# Side-chain changes in a minibinder against a dinitrogenase iron-molybdenum cofactor biosynthesis domain-containing protein

Target sequence: MIMIQINIACGTDDGVTFTEEHFGSAKFYLLYTINLETGELNYVDKIYNTSPQEQTHGDPKKAKSVSELMQNVHVLVGSAMGPNIVRMRKKFIPVISRERDIESAMEKLKDKLGVIKRNLEMPPEEDREIIYIG

Starting binder sequence: MSESEREARRRKLTPEQERMLQELERAFEELERLAEEAGASGEVKRALDYAFFALYDGIRYRP

Computed backbone of the complex, before any changes:
Amino acid sequence: MIMIQINIACGTDDGVTFTEEHFGSAKFYLLYTINLETGELNYVDKIYNTSPQEQTHGDPKKAKSVSELMQNVHVLVGSAMGPNIVRMRKKFIPVISRERDIESAMEKLKDKLGVIKRNLEMPPEEDREIIYIG
Amino acid sequence: MSESEREARRRKLTPEQERMLQELERAFEELERLAEEAGASGEVKRALDYAFFALYDGIRYRP
């Protein structure tokens, strides 16, 4: 299967800007798709965060809870990730944005489609590279 | 950088080096917790992310 459309989750507390917290602590997530060939970006849906708050440092259960919310997501976008995101880098591509406005960040993400594609093509057990925008 | 180039740079770490990476992860989680308690901005959190991932990847991968 050739992956042309990818699914993106953006962590937010207000629907407009990225949360100031780690990605996993956002109140809700805006879901987008982007076409890797054309750069066409579409808003798809909103998911409320029902995962438990992180209770201890390095808790694998917290990472798994976030992963369960992110079924079929390829890219995670936020202003901060936290060190425990390393447990998710074998499945998800983390993007750290200095651009706080989500729509503006999504436009800048279009400049990173090649890097995203390379990360998607990595073996399943390799760490995805962290992408920085803004 | 291609998938093959990145894999070729990956170091084989000893079990002790793997434990050291886990300790570094815990240390940075504590730094973030303290920074949050002190009222640090998102810019500080982004700086901590950058520092940790540079360190983690710098240990796990050859330059």

The binder is a helical protein of 63 residues. Its second and third helices lie against a largely nonpolar target surface that includes M81, P83, I85, V86, I96 and I130. Its first helix faces the target's acid-rich loop from M122 to E129. All structures and binding effects described here are computational predictions, not measurements.

Each round alters the parent, meaning the best design so far, and is compared with it. Changes always refer to binder residues.

## The first and second helices

Round 1 makes the change E3A in the first helix, where the glutamate rests against target M122 and P123. The change is predicted to improve binding, and the variant becomes the parent. A3 has no persistent contact in this model, while binder E25 gains one with target N84. Removing a negative charge near an acidic loop may be worth more than the packing that is lost.

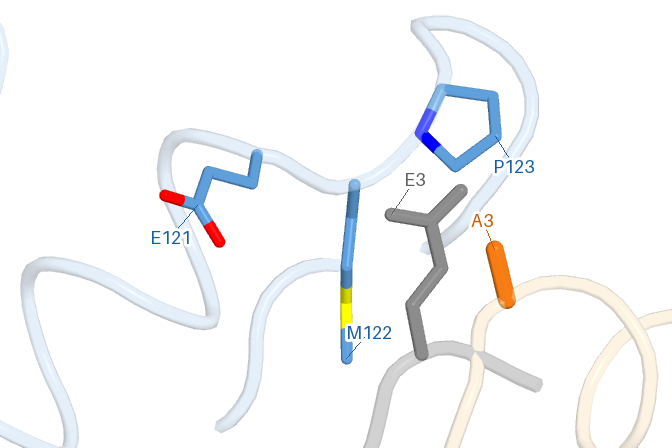
E3A near target E121, M122 and P123, with the old side chain in gray, the new one in orange and target residues in blue. The close-ups each come from a single predicted structure, whose polar contacts are dashed; only those that persist from model to model count as bonds in the text.

Round 2 introduces E25R in the second helix. The glutamate touches target P83 and N84 and forms a salt bridge with target R87. Predicted affinity is much higher, and the change is carried forward. R25 stays against P83 and hydrogen-bonds to N84, although it now sits near the like charge of R87. Binder E29 also gains a hydrogen bond to N84, and binder Y61 gains one to target E126. These bonds appear to outweigh the salt bridge.

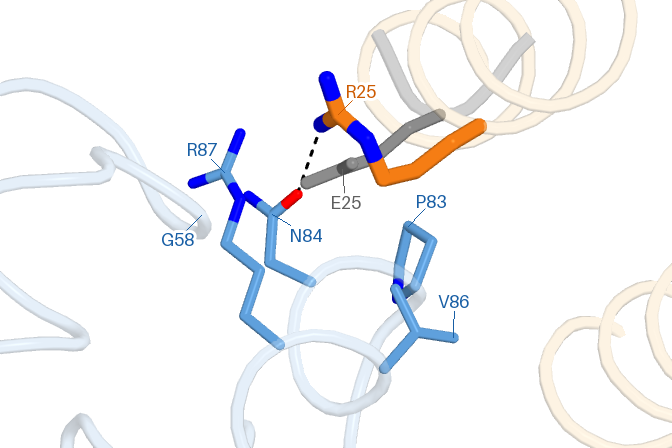
E25R with target P83, N84, V86 and R87.

## The acidic loop and the flanks of the site

In round 3, Y61R replaces a tyrosine in the binder's C-terminal loop that lies against target E126 and hydrogen-bonds to it and to the backbone of target D127. The change is predicted to destabilize the complex severely. R61 finds no lasting partner, and binder A3 and R6 lose contact with target M122. Arginine complements the loop's charge, but a flexible side chain probably cannot hold the position as the ring does.

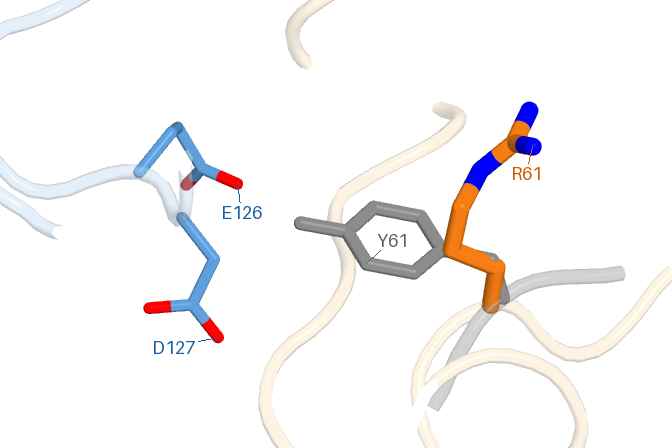
Y61R with target E126 and D127.

Round 4 combines R10N, E36Q and R46T. R10, just after the first helix, forms salt bridges with target E126 and D127 and lies near target K90. E36, in the second helix, is near the like charge of target E21, and R46, in the third, lies across target S79, I96 and R98. Together the changes are predicted to be highly damaging. N10 hydrogen-bonds to E126, Q36 only grazes E21, and T46 hydrogen-bonds to target R100 and the S79 backbone. The new bonds may not repay the lost salt bridges and packing, but the individual effects cannot be separated.

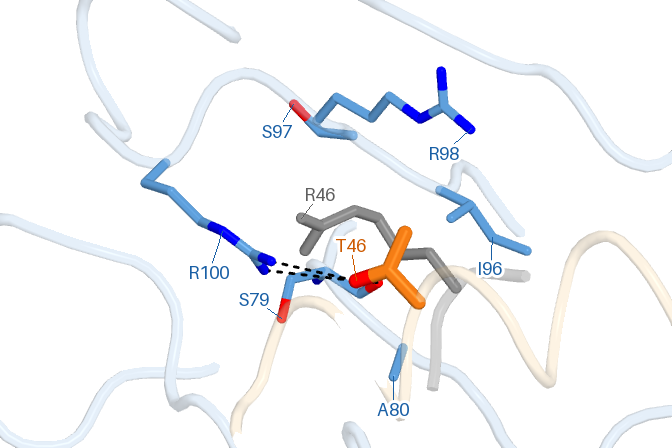
R46T with target S79, I96, R98 and R100.

Round 5 tests Y56L in the third helix, where the tyrosine sits against target V86. Predicted binding is greatly impaired. The model cannot place this binder reliably, so no new contacts can be described. Leucine is hydrophobic but shorter and lacks a flat ring, which suggests that the shape of the tyrosine matters.

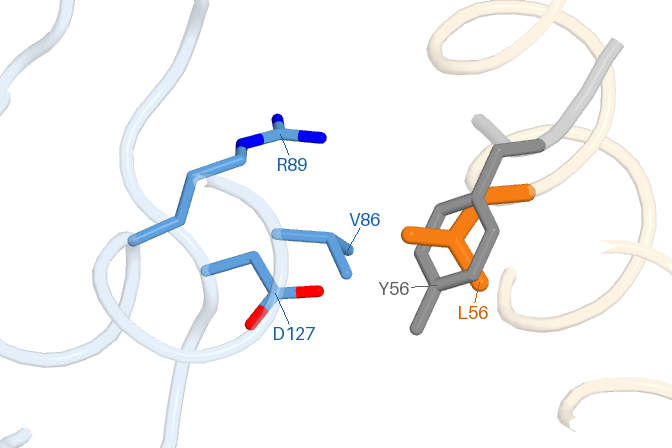
Y56L with target V86, R89 and D127.

Round 6 brings together E7A, R10V and E36A. E7, in the first helix, lies near the like charge of target E125, and E36 near that of target E21, while R10 pairs with target E126 and D127. The combination is predicted to diminish binding sharply. A7 and V10 only brush E126, and A36 has no regular contact. Binder R60 also loses its salt bridge to D127, and Y61 its hydrogen bond to E126. Loss of R10 is a plausible cause, shared with round 4, but neither round isolates it.

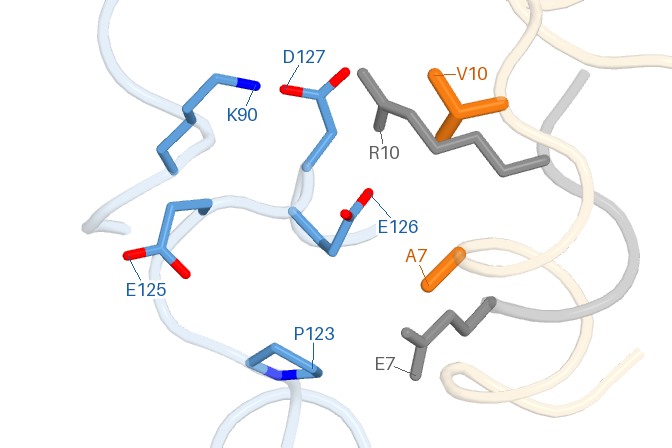
R10V and E7A with target K90, P123, E125, E126 and D127.

Round 7 makes E7D alone, shortening the acidic side chain beside target E125. Predicted affinity is lower. D7 now lies near target E126, and binder E29 no longer rests on target N84. Aspartate probably just moves the repulsion along the loop without relieving it.

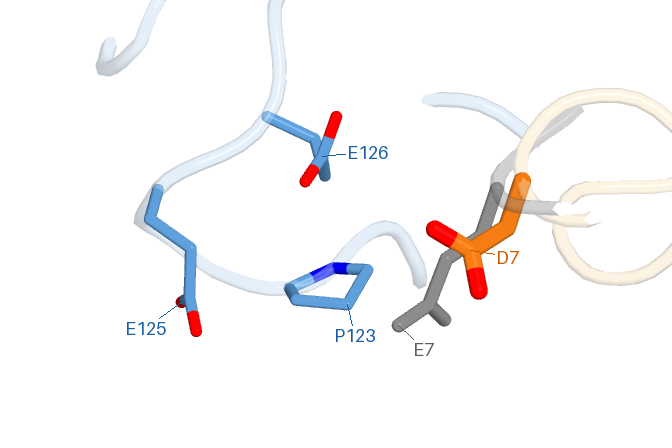
E7D with target P123, E125 and E126.

In round 8, R60Q replaces a third-helix arginine that forms a salt bridge with target D127. The change is predicted to impair binding. Q60 makes only marginal contact with D127, and binder R10 loses its own salt bridge to that residue. A neutral amide seems a poor substitute for a positive charge here.

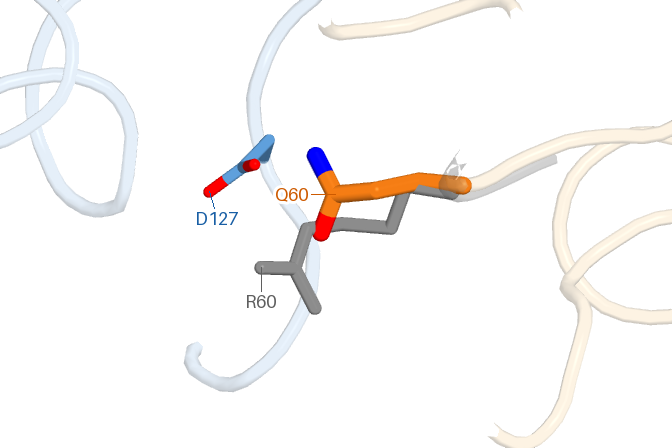
R60Q with target D127.

## The surface around target P83 and I85

Round 9 combines E7S with two changes in the second helix, E29D and L34I. E7 is near target E125, E29 touches target P83 and N84 and hydrogen-bonds to the latter, and L34 has no consistent target contact. The set is predicted to stabilize the complex and becomes the parent. S7 lightly touches target P123 and E126, D29 keeps the N84 hydrogen bond, and I34 remains out of contact. Binder A3 gains contact with target E121, and binder F53 trades target V86 for R89. Less repulsion from the acidic loop may contribute, although no single change can be credited.

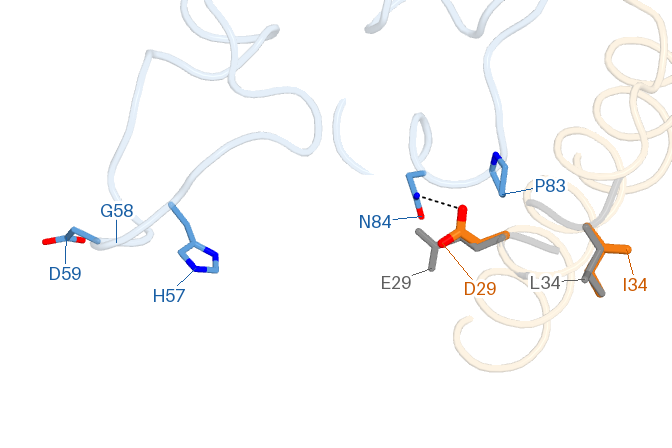
E29D and L34I with target H57, G58, D59, P83 and N84.

Round 10 introduces F53I in the third helix. The phenylalanine nestles among target M81, I85, R89, I96 and I130. A large drop in affinity is predicted. I53 retains only I85 and I130, and binder R10 loses its salt bridge to target E126. New contacts from binder G42 and D49 do not appear to compensate. The smaller, branched side chain probably cannot span the pocket.

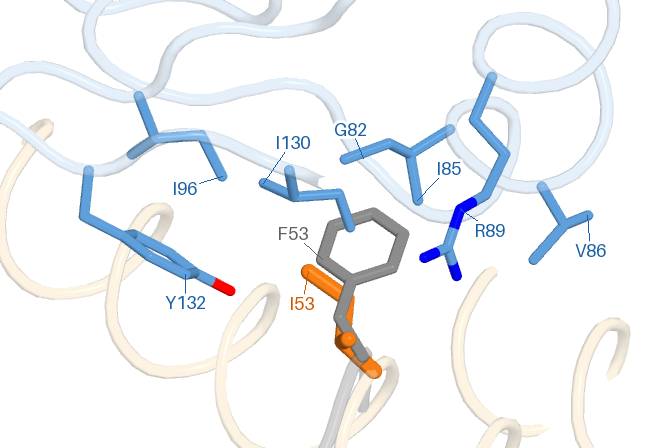
F53I with target I85, V86, R89, I96 and I130.

In round 11, F28M replaces the second-helix ring that lies on target P83. This is predicted to be very damaging. M28 still touches P83, while binder F53 loses contact with target R89, so the contacts explain little of the size of the effect. Aromatic rings stack well on proline, and flexible methionine may provide a poorer surface.

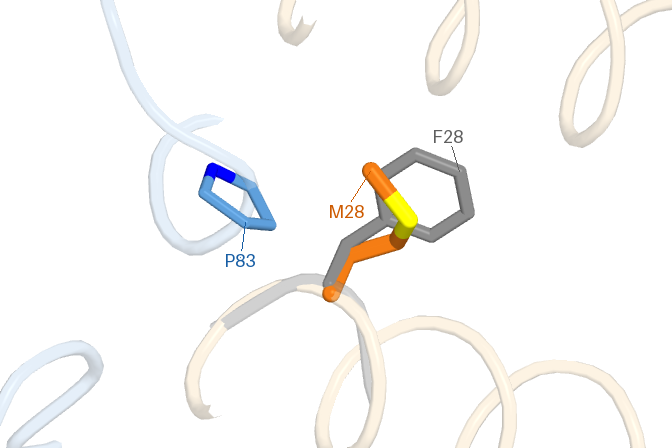
F28M with target P83.

## Contacts at target M122 and E129 and across the site

Round 12 tests R6H in the first helix. The arginine lies along target M122 and E129 and hydrogen-bonds to the backbone of target D127, with the like charge of target R89 nearby. The change is predicted to diminish binding. H6 keeps the M122 and E129 contacts but loses the hydrogen bond, probably because it has less reach.

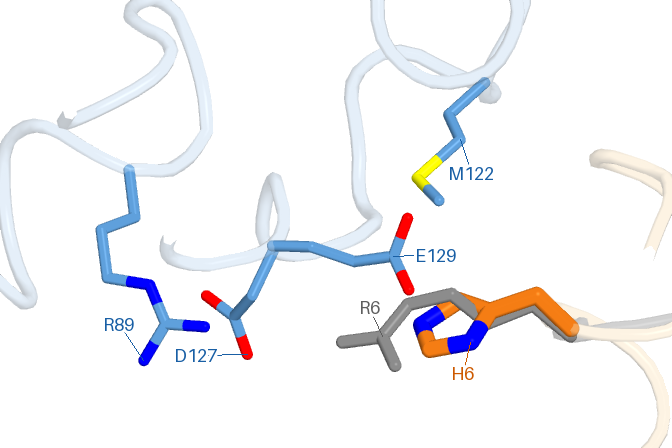
R6H with target R89, M122, D127 and E129.

Round 13 combines R6E, E32D and Y61F. R6 engages target M122, D127 and E129. E32, in the second helix, hydrogen-bonds to target H22 and touches both H22 and P83, while Y61 hydrogen-bonds to target E126. Predicted affinity is far lower, and no dependable bound arrangement emerges. The changes place a negative charge by the acidic loop, shorten the partner of H22 and remove the tyrosine hydroxyl. Any of these could be responsible.

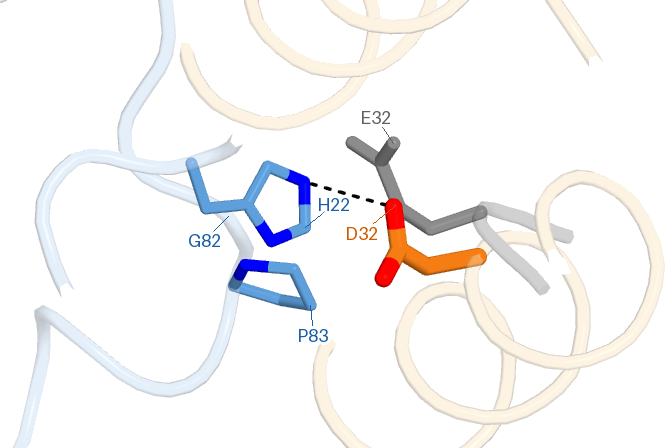
E32D with target H22, G82 and P83.

Round 14 makes F53A, trimming the ring that contacts target M81, I85, R89, I96 and I130 to a methyl group. The complex is predicted to be strongly destabilized. A53 scarcely reaches R89 and I130. Binder F52 gains contact with I85, but F28 loses target P83 and D29 loses its hydrogen bond to target N84. As with isoleucine, an underfilled pocket is the likely cause.

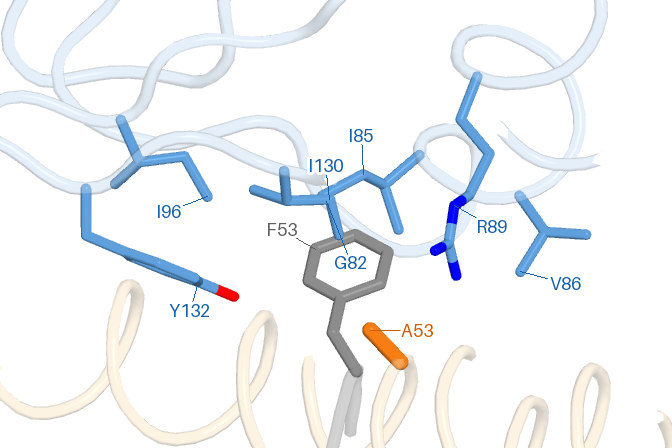
F53A with target I85, V86, R89, I96 and I130.

Round 15 introduces R6K where arginine contacts target M122, E129 and the D127 backbone. The change is predicted to impair binding severely. K6 keeps the M122 contact and the backbone hydrogen bond but loses E129. Histidine and lysine each preserve only part of the arginine's interactions, suggesting that both its length and its broad guanidinium group matter. The contacts do not show why the loss is larger with lysine.

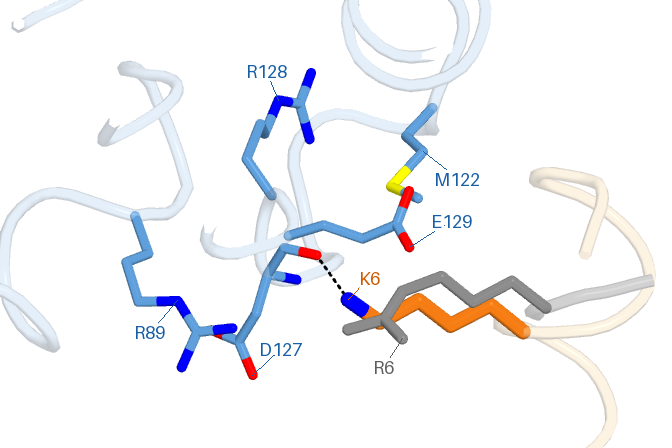
R6K with target R89, M122, D127 and E129.

## The edge beside target E21

In round 16, E36D shortens the glutamate that lies near the like charge of target E21. The change is predicted to be tolerated, with essentially no effect, and the parent is retained. D36 remains near E21, so the electrostatics are probably much the same.

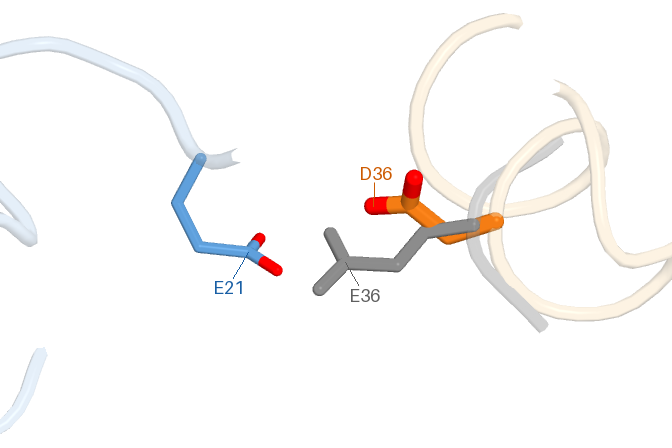
E36D with target E21.

## The resulting design and the target's preferences

The best design is the one from round 9, carrying E3A, E7S, E25R, E29D and L34I. Its interface is modelled with confidence, and its predicted affinity is much higher than that of the starting binder.

Final binder sequence: MSASERSARRRKLTPEQERMLQELRRAFDELERIAEEAGASGEVKRALDYAFFALYDGIRYRP

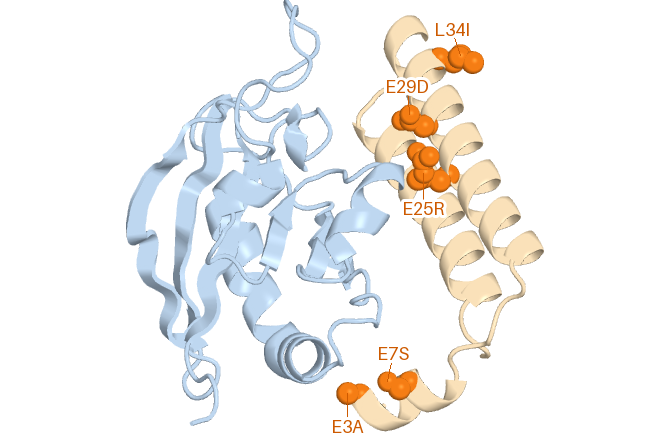
The whole final complex, with the target in pale blue, the binder in pale orange and side chains that differ from the start as orange spheres.

The predictions favor an aromatic center on the binder: F53 in the pocket around target I85, I96 and I130, F28 on target P83, and Y56 on target V86. Every nonaromatic replacement tried at these positions carries a large predicted cost. Beside this center, they favor R25, which hydrogen-bonds to target N84, over a glutamate paired with target R87.

At the target's acidic loop, the predictions favor arginine at binder positions 6 and 60 and tyrosine at 61. Keeping R10 and choosing small, neutral residues at 3 and 7 also look favorable, although the evidence for R10 and S7 comes from combined changes. Position 36 accepts either acidic residue. Binder K45, D49 and D57 make further polar contacts but remain untested.

The changes to avoid are losing the central rings, placing acidic side chains against the acidic loop, and assuming that any positive side chain will suit that loop, since both R6K and Y61R are predicted to be highly damaging.